# A nanobody against a GNAT family N-acetyltransferase, mutant by mutant

We began with a 124-residue nanobody that sat across a helix and a neighbouring strand of its target, a GNAT family N-acetyltransferase from Vibrionales. Every structure and every effect on binding described here came from a computer prediction, and none from an experiment.

The target sequence: MLKIKIDLHKEEISWVTEIRQLNSDILHRHILPKLQHHSYLIDFEFNERESIGTIVSGNGNTLGHFTLL

The starting nanobody, numbered sequentially along its chain: DVQLVESGGGLVQPGGSLRLSCAASGFTFQSYYMGWFRQAPGKEREFIGAINRDGSILYYAVSEKGRFTISRDNSKNTLYLQMNSLRPEDTAVYYCAAKSNPFSLYRPESYDYWGQGTLVTVSS

The predicted pose of the binder on its target:
Amino acid sequence: MLKIKIDLHKEEISWVTEIRQLNSDILHRHILPKLQHHSYLIDFEFNERESIGTIVSGNGNTLGHFTLL
Amino acid sequence: DVQLVESGGGLVQPGGSLRLSCAASGFTFQSYYMGWFRQAPGKEREFIGAINRDGSILYYAVSEKGRFTISRDNSKNTLYLQMNSLRPEDTAVYYCAAKSNPFSLYRPESYDYWGQGTLVTVSS
Repeated sequence: MLKIKIDLHKEEISWVTEIRQLNSDILHRHILPKLQHHSYLIDFEFNERESIGTIVSGNGNTLGHFTLL
Repeated sequence: DVQLVESGGGLVQPGGSLRLSCAASGFTFQSYYMGWFRQAPGKEREFIGAINRDGSILYYAVSEKGRFTISRDNSKNTLYLQMNSLRPEDTAVYYCAAKSNPFSLYRPESYDYWGQGTLVTVSS
């Protein structure tokens, strides 16, 4: 099990959760229900060296971050 | 050898529908995320949408939601794009692409394999 911390900027929430794998599907399932608008296009970028990821919109705006703990 | 072969393109009137297929071979299809992109003359390659390994999650560009539907049949190693309510602005070469990396689904440079494309022309 992996532990990740997720921070959503606009929603002003942060939480830690346990996941079996780090991928777009699992991130999508944990993050999408907490976004204020269902129309967000979201993608996930991950920096393996720093173990930090970015949640981005289709417009390139940063919606939040996630960190592998 | 890896191959992705798109088919189903052609000329269609505005408001019409078209179904594209992408036949895959040479790799373990069900282990890959699949994506659809398009490129109009003089423009950058544009993300349409992607689908996860088992087809349970779809990732769409906002402008395409509701008109386009992505699906896959892992038993036939085939990816599909159903396009409805077509407009002249949809005229482009449509490409399928495959990637194993589970991040950066919107970025063309993150995809490992590409088809050669199928031309869709929407003309009144």

At the helix, the binder's Y33 in CDR1 and its N52, I57 and Y59 in CDR2 gathered around target D25. CDR3 ran from the start of that helix along the strand, with P102 against target N23 and S24, F103 among hydrophobic side chains, and S104 through R107 following target L41 to E45.

## Q30S and Y106T

The Q30S, Y106T mutant was compared with the starting design, and its predicted binding was judged better. In CDR3, Y106 had lain against target L41, I42, D43 and G58 and hydrogen-bonded to the I42 backbone. Threonine gave up I42 and G58, but kept the backbone bond to D43 and added one from its own hydroxyl. Framework residue F47 also took over from V62 against target L41.

Position 30, in CDR1, made no lasting contact before or after, so the threonine seemed the likelier contributor, although it was not tested alone. We carried both replacements forward.

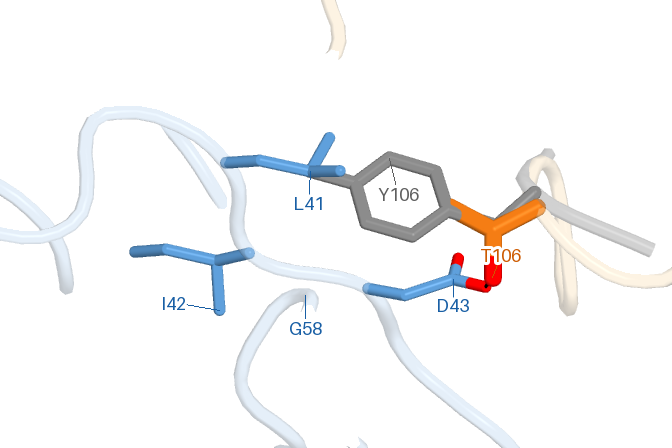
Y106T beside target L41, I42, D43 and G58, with the old side chain in gray, the new one in orange and the target's residues in blue. Each close-up shows one of several predicted models, with close polar atoms joined by dashes; a bond that most other predictions lack is treated as absent in the text.

## P102N and T106N

With P102N and T106N, modelled binding deteriorated sharply relative to the best design so far. P102 had rested on target N23 while its backbone bonded to S24, and T106 had touched target L41 and D43. The mutant could not be placed reliably, so we had no new contacts to read. Losing proline may have loosened CDR3, and asparagine may have been too polar beside L41.

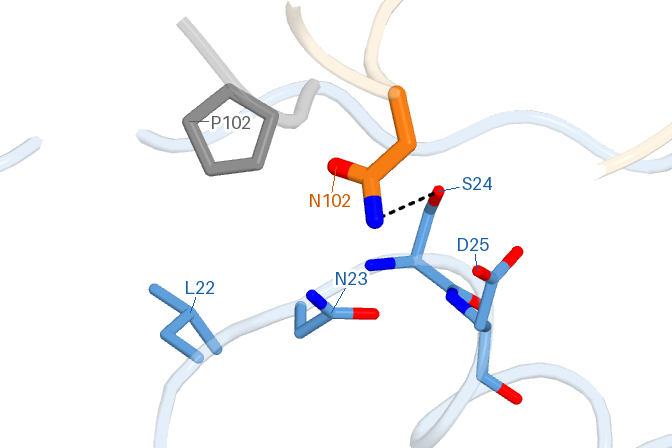
P102N next to target L22, N23, S24 and D25.

## I57H and Y59S

The predicted affinity of the I57H, Y59S mutant probably sank below that of the best design so far. In CDR2, histidine kept the contact of I57 with target D25 and also reached H28. Y59, however, had hydrogen-bonded to D25 and leaned on H28, while serine held on to nothing. Both side chains carry a hydroxyl, but serine was presumably too short to deliver it to the helix.

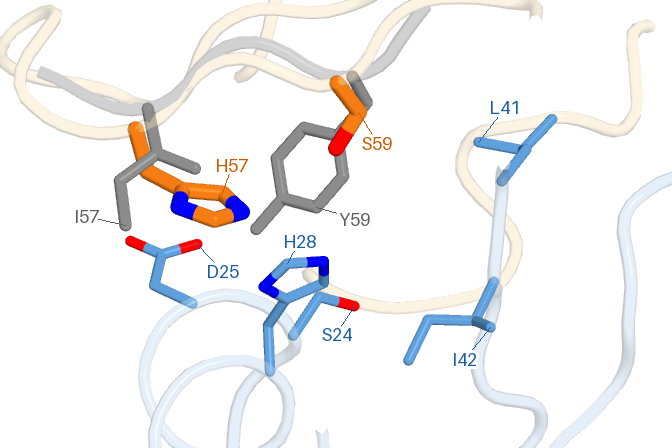
Y59S and I57H with target S24, D25, H28, L41 and I42.

## P102T and L105N

Carrying P102T and L105N, the modelled complex appeared less stable than that of the best design so far. Threonine preserved the contacts of proline with target N23 and S24. N105 exchanged leucine's packing against S24 for hydrogen bonds to S24 and D43. Elsewhere, the binder's I57 and Y59 gained contacts on the helix, while Y33 stopped packing against target D25.

These contacts did not readily explain the loss. Perhaps the new hydrogen bonds, which had to compete with water, were worth less than a rigid proline and a nonpolar leucine.

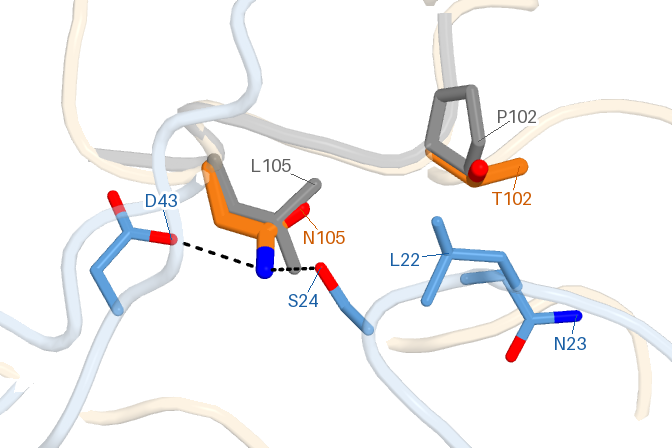
P102T and L105N near target L22, N23, S24 and D43.

## F103M and R107K

After F103M and R107K, the computed affinity was lower than that of the best design so far. F103 had nestled among target L22, N23, L27, F44 and F46, and methionine reached all of these except L27. R107 had formed a salt bridge with target E45, whereas lysine only grazed D43 and E45. Both replacements were chemically conservative, yet each shed an interaction, and either could have caused the decline.

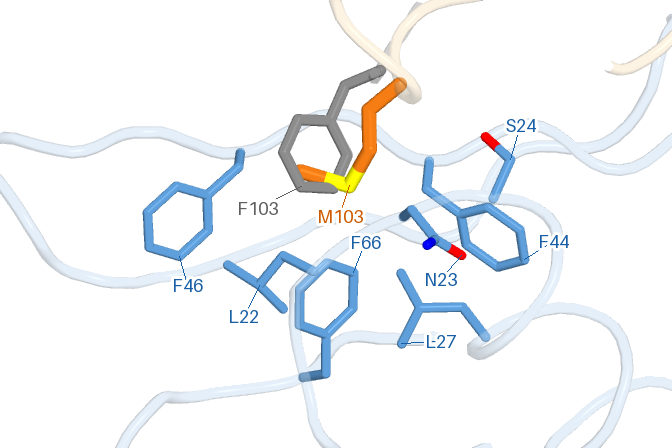
F103M among target L22, L27, F44, F46 and F66.

## T106I and S110K

In the prediction, the T106I, S110K mutant looked like a better binder than the best design so far. Isoleucine lost the hydroxyl's bond to target D43, but kept the backbone bond and the packing against L41 and D43, and extended to G58. Position 110, further along CDR3, had no persistent contact as serine or lysine.

One reading was that isoleucine kept the branched shape of threonine while offering L41 more nonpolar surface, though an indirect effect of K110 could not be excluded. Both replacements joined the best design so far.

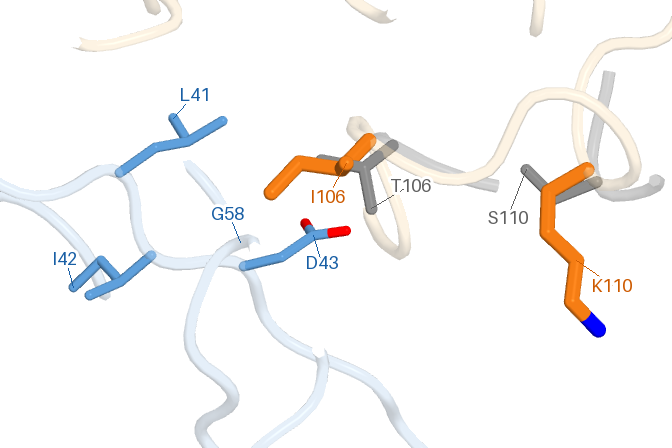
T106I and S110K, shown with target L41, I42, D43 and G58.

## I57R and F103E

Set against the best design so far, the I57R, F103E mutant was judged far worse in predicted binding. I57 had touched target D25, and F103 had occupied the hydrophobic patch around target L27, F44 and F46. No dependable arrangement emerged for the mutant. Burying a glutamate in that patch would be costly, although the long arginine may have contributed too.

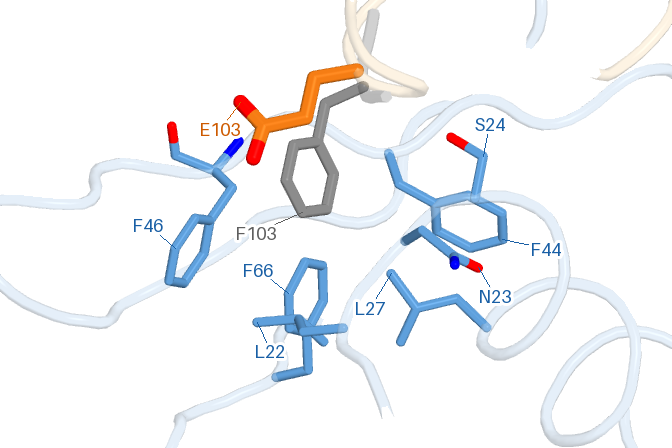
F103E, laid onto the earlier design's pose, among target L22, L27, F44, F46 and F66.

## S104F and R107L

For S104F with R107L, predicted binding fell steeply from that of the best design so far. S104 had paired backbone to backbone with target F44, and R107 had bridged to E45. The mutant's position on the target remained uncertain. Leucine could not have supplied the salt bridge, and a bulky ring at 104 may have crowded the backbone pairing.

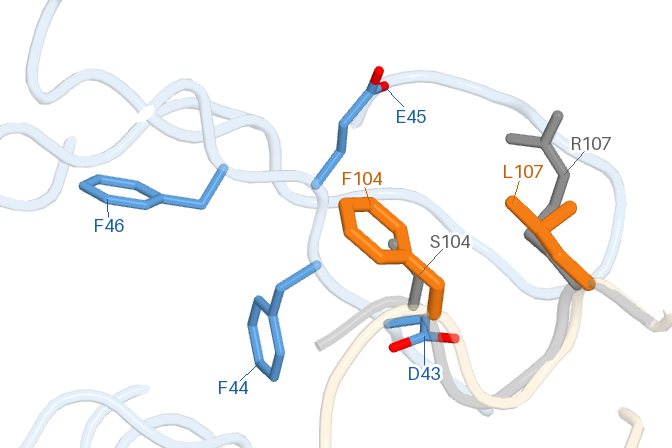
S104F and R107L along target D43, F44, E45 and F46.

## Y33N and L105K

The computed affinity of the Y33N, L105K mutant probably dropped far below that of the best design so far. Y33 had both packed against and hydrogen-bonded to target D25, while L105 had lain on S24 with its backbone bonded to D43. Without a trustworthy model of the complex, we could only infer that asparagine fell short of D25, or that lysine's charge sat poorly between helix and strand.

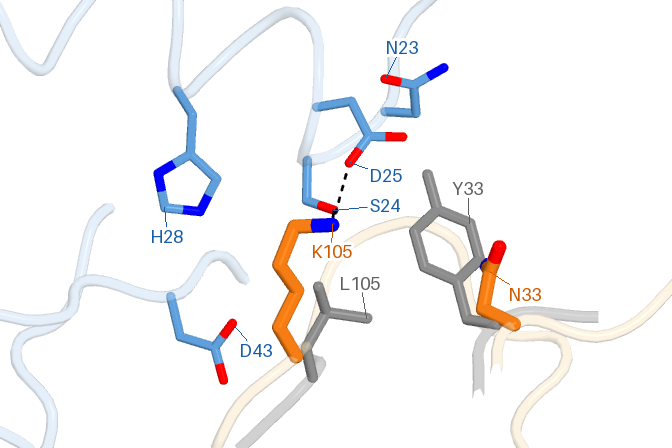
L105K and Y33N with target N23, S24, D25, H28 and D43.

## Y59H and F103V

With Y59H and F103V, the predicted complex appeared much less stable than that of the best design so far. Y59 had bonded to the backbone of target S24 and D25 and to the D25 side chain, and had rested on H28. F103 had spanned the patch from target L22 to F46. The mutant found no convincing placement, possibly because both new side chains were too short to reproduce those contacts.

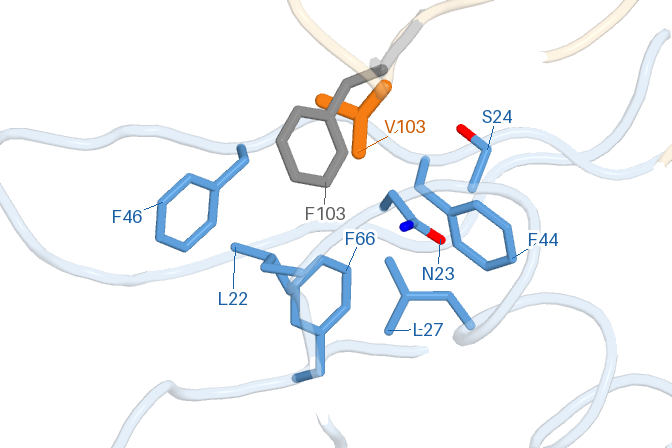
F103V facing target L22, L27, F44, F46 and F66.

## N52D and I57P

After N52D and I57P, the expected affinity was far lower than that of the best design so far. Both original CDR2 residues had touched target D25, and N52 had also hydrogen-bonded to it. The new interface could not be modelled with confidence. Aspartate would have set one negative charge against another, and proline may have distorted the loop.

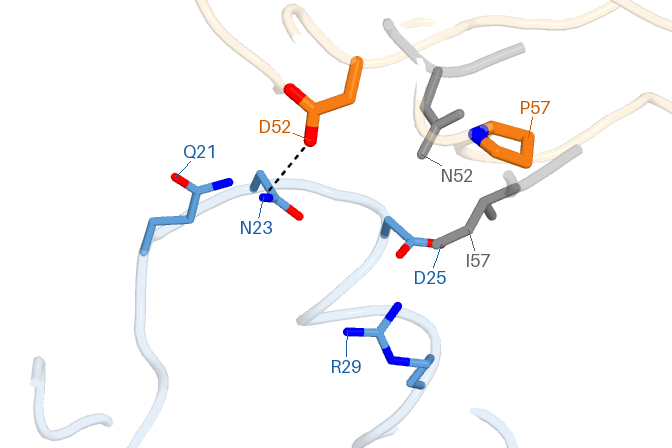
N52D and I57P near target Q21, N23, D25 and R29.

## F103E and R107N

As modelled, the F103E, R107N mutant looked like a much worse binder than the best design so far. It lacked both the ring that had met target F44 and F46 and the positive charge that had paired with E45, and no reliable binding geometry was found. A more negative CDR3 was plausibly a poor partner for a hydrophobic patch bordered by acidic residues.

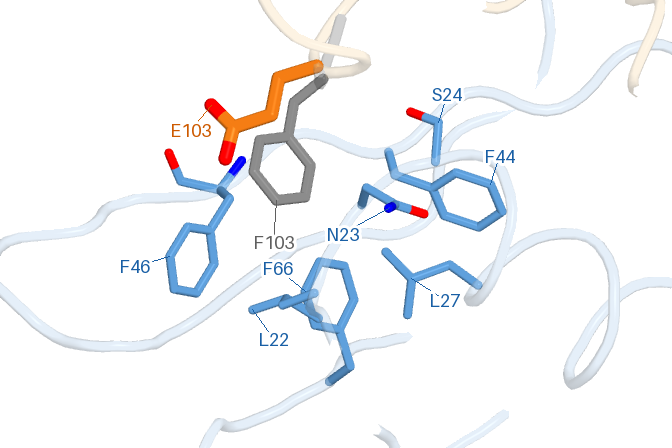
F103E, overlaid on the earlier design's pose, with target L22, L27, F44, F46 and F66.

## Y33R and I106V

The Y33R, I106V mutant was weighed against the best design so far, and its computed binding was judged far worse. Y33 had engaged target D25, and I106 had covered target L41, D43 and G58. The mutant's contacts could not be established. Arginine might seem a natural partner for aspartate, but it may have fitted less well than the flat tyrosine. Valine, just one carbon shorter than isoleucine, seemed the milder change, though the two effects were not separated.

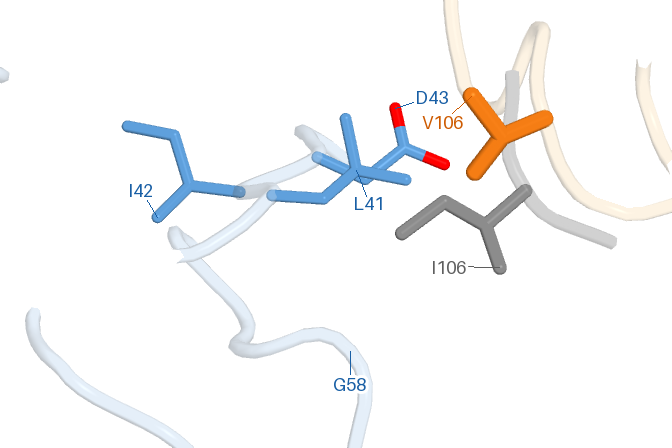
I106V beside target L41, I42, D43 and G58.

## L105Y and R107K

With L105Y and R107K, modelled binding deteriorated greatly relative to the best design so far. L105 had sat against target S24, and R107 had reached E45, but the mutant yielded no credible complex. R107K had accompanied a smaller loss earlier, which hinted that tyrosine was too bulky at 105. That comparison was loose, because the mutants differed elsewhere too.

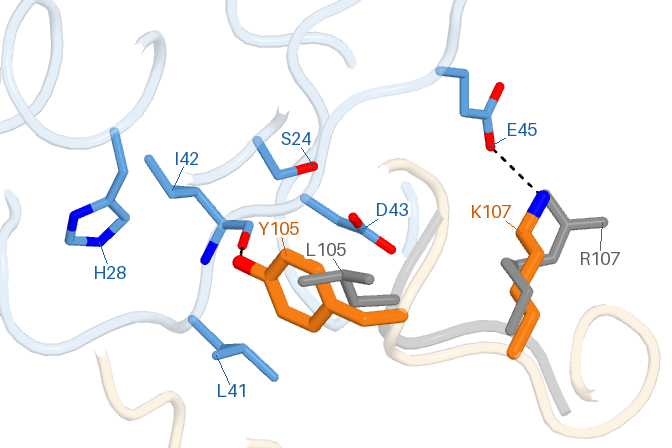
L105Y and R107K with target S24, H28, L41, I42, D43 and E45.

## S104Y and R107L

The predicted affinity of the S104Y, R107L mutant probably lay far beneath that of the best design so far. Its placement was too uncertain to show whether the backbone bond from 104 to target F44 survived, and leucine had no charge to offer E45. Because both aromatic replacements at 104 came with R107L, we could not distinguish crowding from loss of the salt bridge.

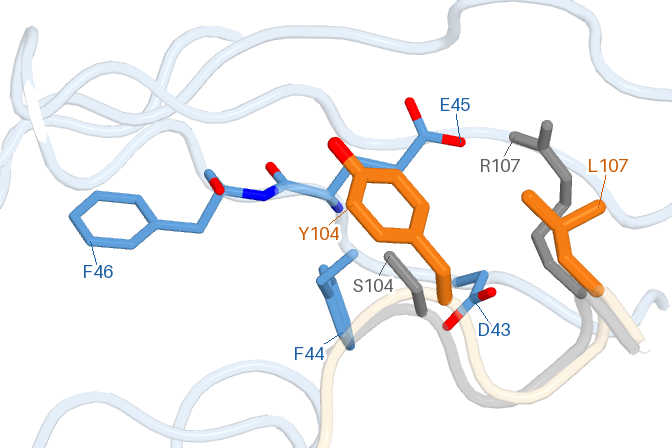
S104Y and R107L, laid onto the earlier design's pose, along target D43, F44, E45 and F46.

## S104T and R107K

Carrying S104T and R107K, the computed complex appeared less stable than that of the best design so far. Threonine retained serine's backbone pairing with target F44, and added a backbone bond to D43 and packing against E45. Lysine again merely brushed D43 and E45. The lost salt bridge seemed the likelier cause, suggesting that arginine's reach and broad charged tip mattered as well as its charge.

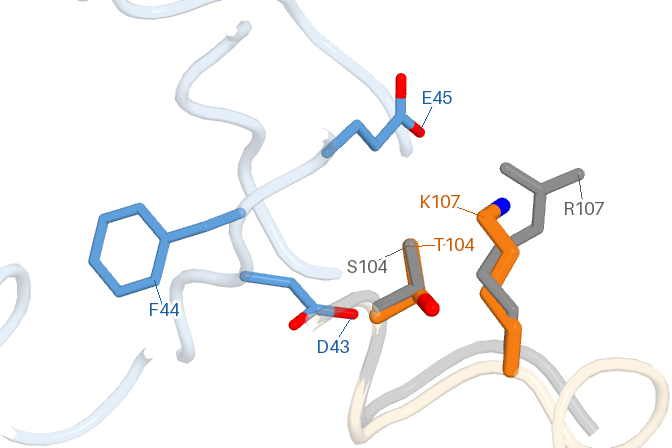
S104T and R107K against target D43, F44 and E45.

## N52D and Y59F

After N52D and Y59F, the predicted affinity was much lower than that of the best design so far. D52 still touched target D25, but a hydrogen bond had become a meeting of like charges. F59 rested on target S24 and H28 without any of tyrosine's hydrogen bonds, and the binder's F103 lost touch with target L27. Taking donors away from D25 while placing an acid beside it probably accounted for the decline.

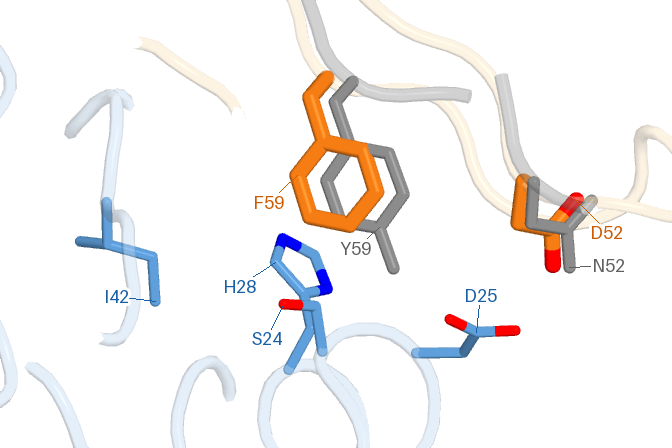
Y59F and N52D with target S24, D25, H28 and I42.

## Q30S, Y106I and S110K together

The best design of the series carried Q30S, Y106I and S110K, and its predicted binding was far better than that of the start.

Its sequence: DVQLVESGGGLVQPGGSLRLSCAASGFTFSSYYMGWFRQAPGKEREFIGAINRDGSILYYAVSEKGRFTISRDNSKNTLYLQMNSLRPEDTAVYYCAAKSNPFSLIRPEKYDYWGQGTLVTVSS

The interface was modelled with moderate confidence. Of the changed residues, only I106 was in steady contact with the target.

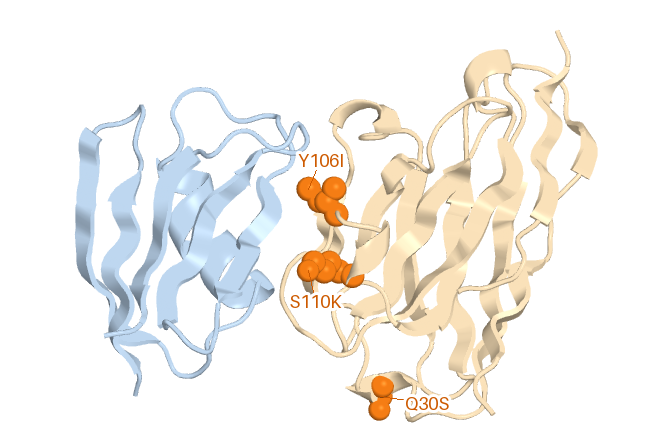
The whole final complex, with the target in pale blue, the binder in pale orange and the side chains that differ from the start as orange spheres.

## What this target wanted from a binder

Because replacements came in pairs, preferences at single positions remained inferences. At the helix, the predictions favored neutral hydrogen-bond donors around target D25, namely the binder's Y33, N52 and Y59, with I57 packed alongside.

In CDR3, they favored proline at 102, phenylalanine at 103 for the hydrophobic patch, a small serine at 104 where the backbones paired, and leucine at 105. Position 106 did best with a branched, nonpolar isoleucine beside target L41, and 107 with arginine opposite target E45.

The predictions argued against acidic side chains near target D25 or in the hydrophobic patch, shorter substitutes for the aromatic residues at 33, 59 and 103, and bulky rings at 104 or 105. Even lysine for R107 was best avoided, since a matching charge alone did not preserve the modelled salt bridge.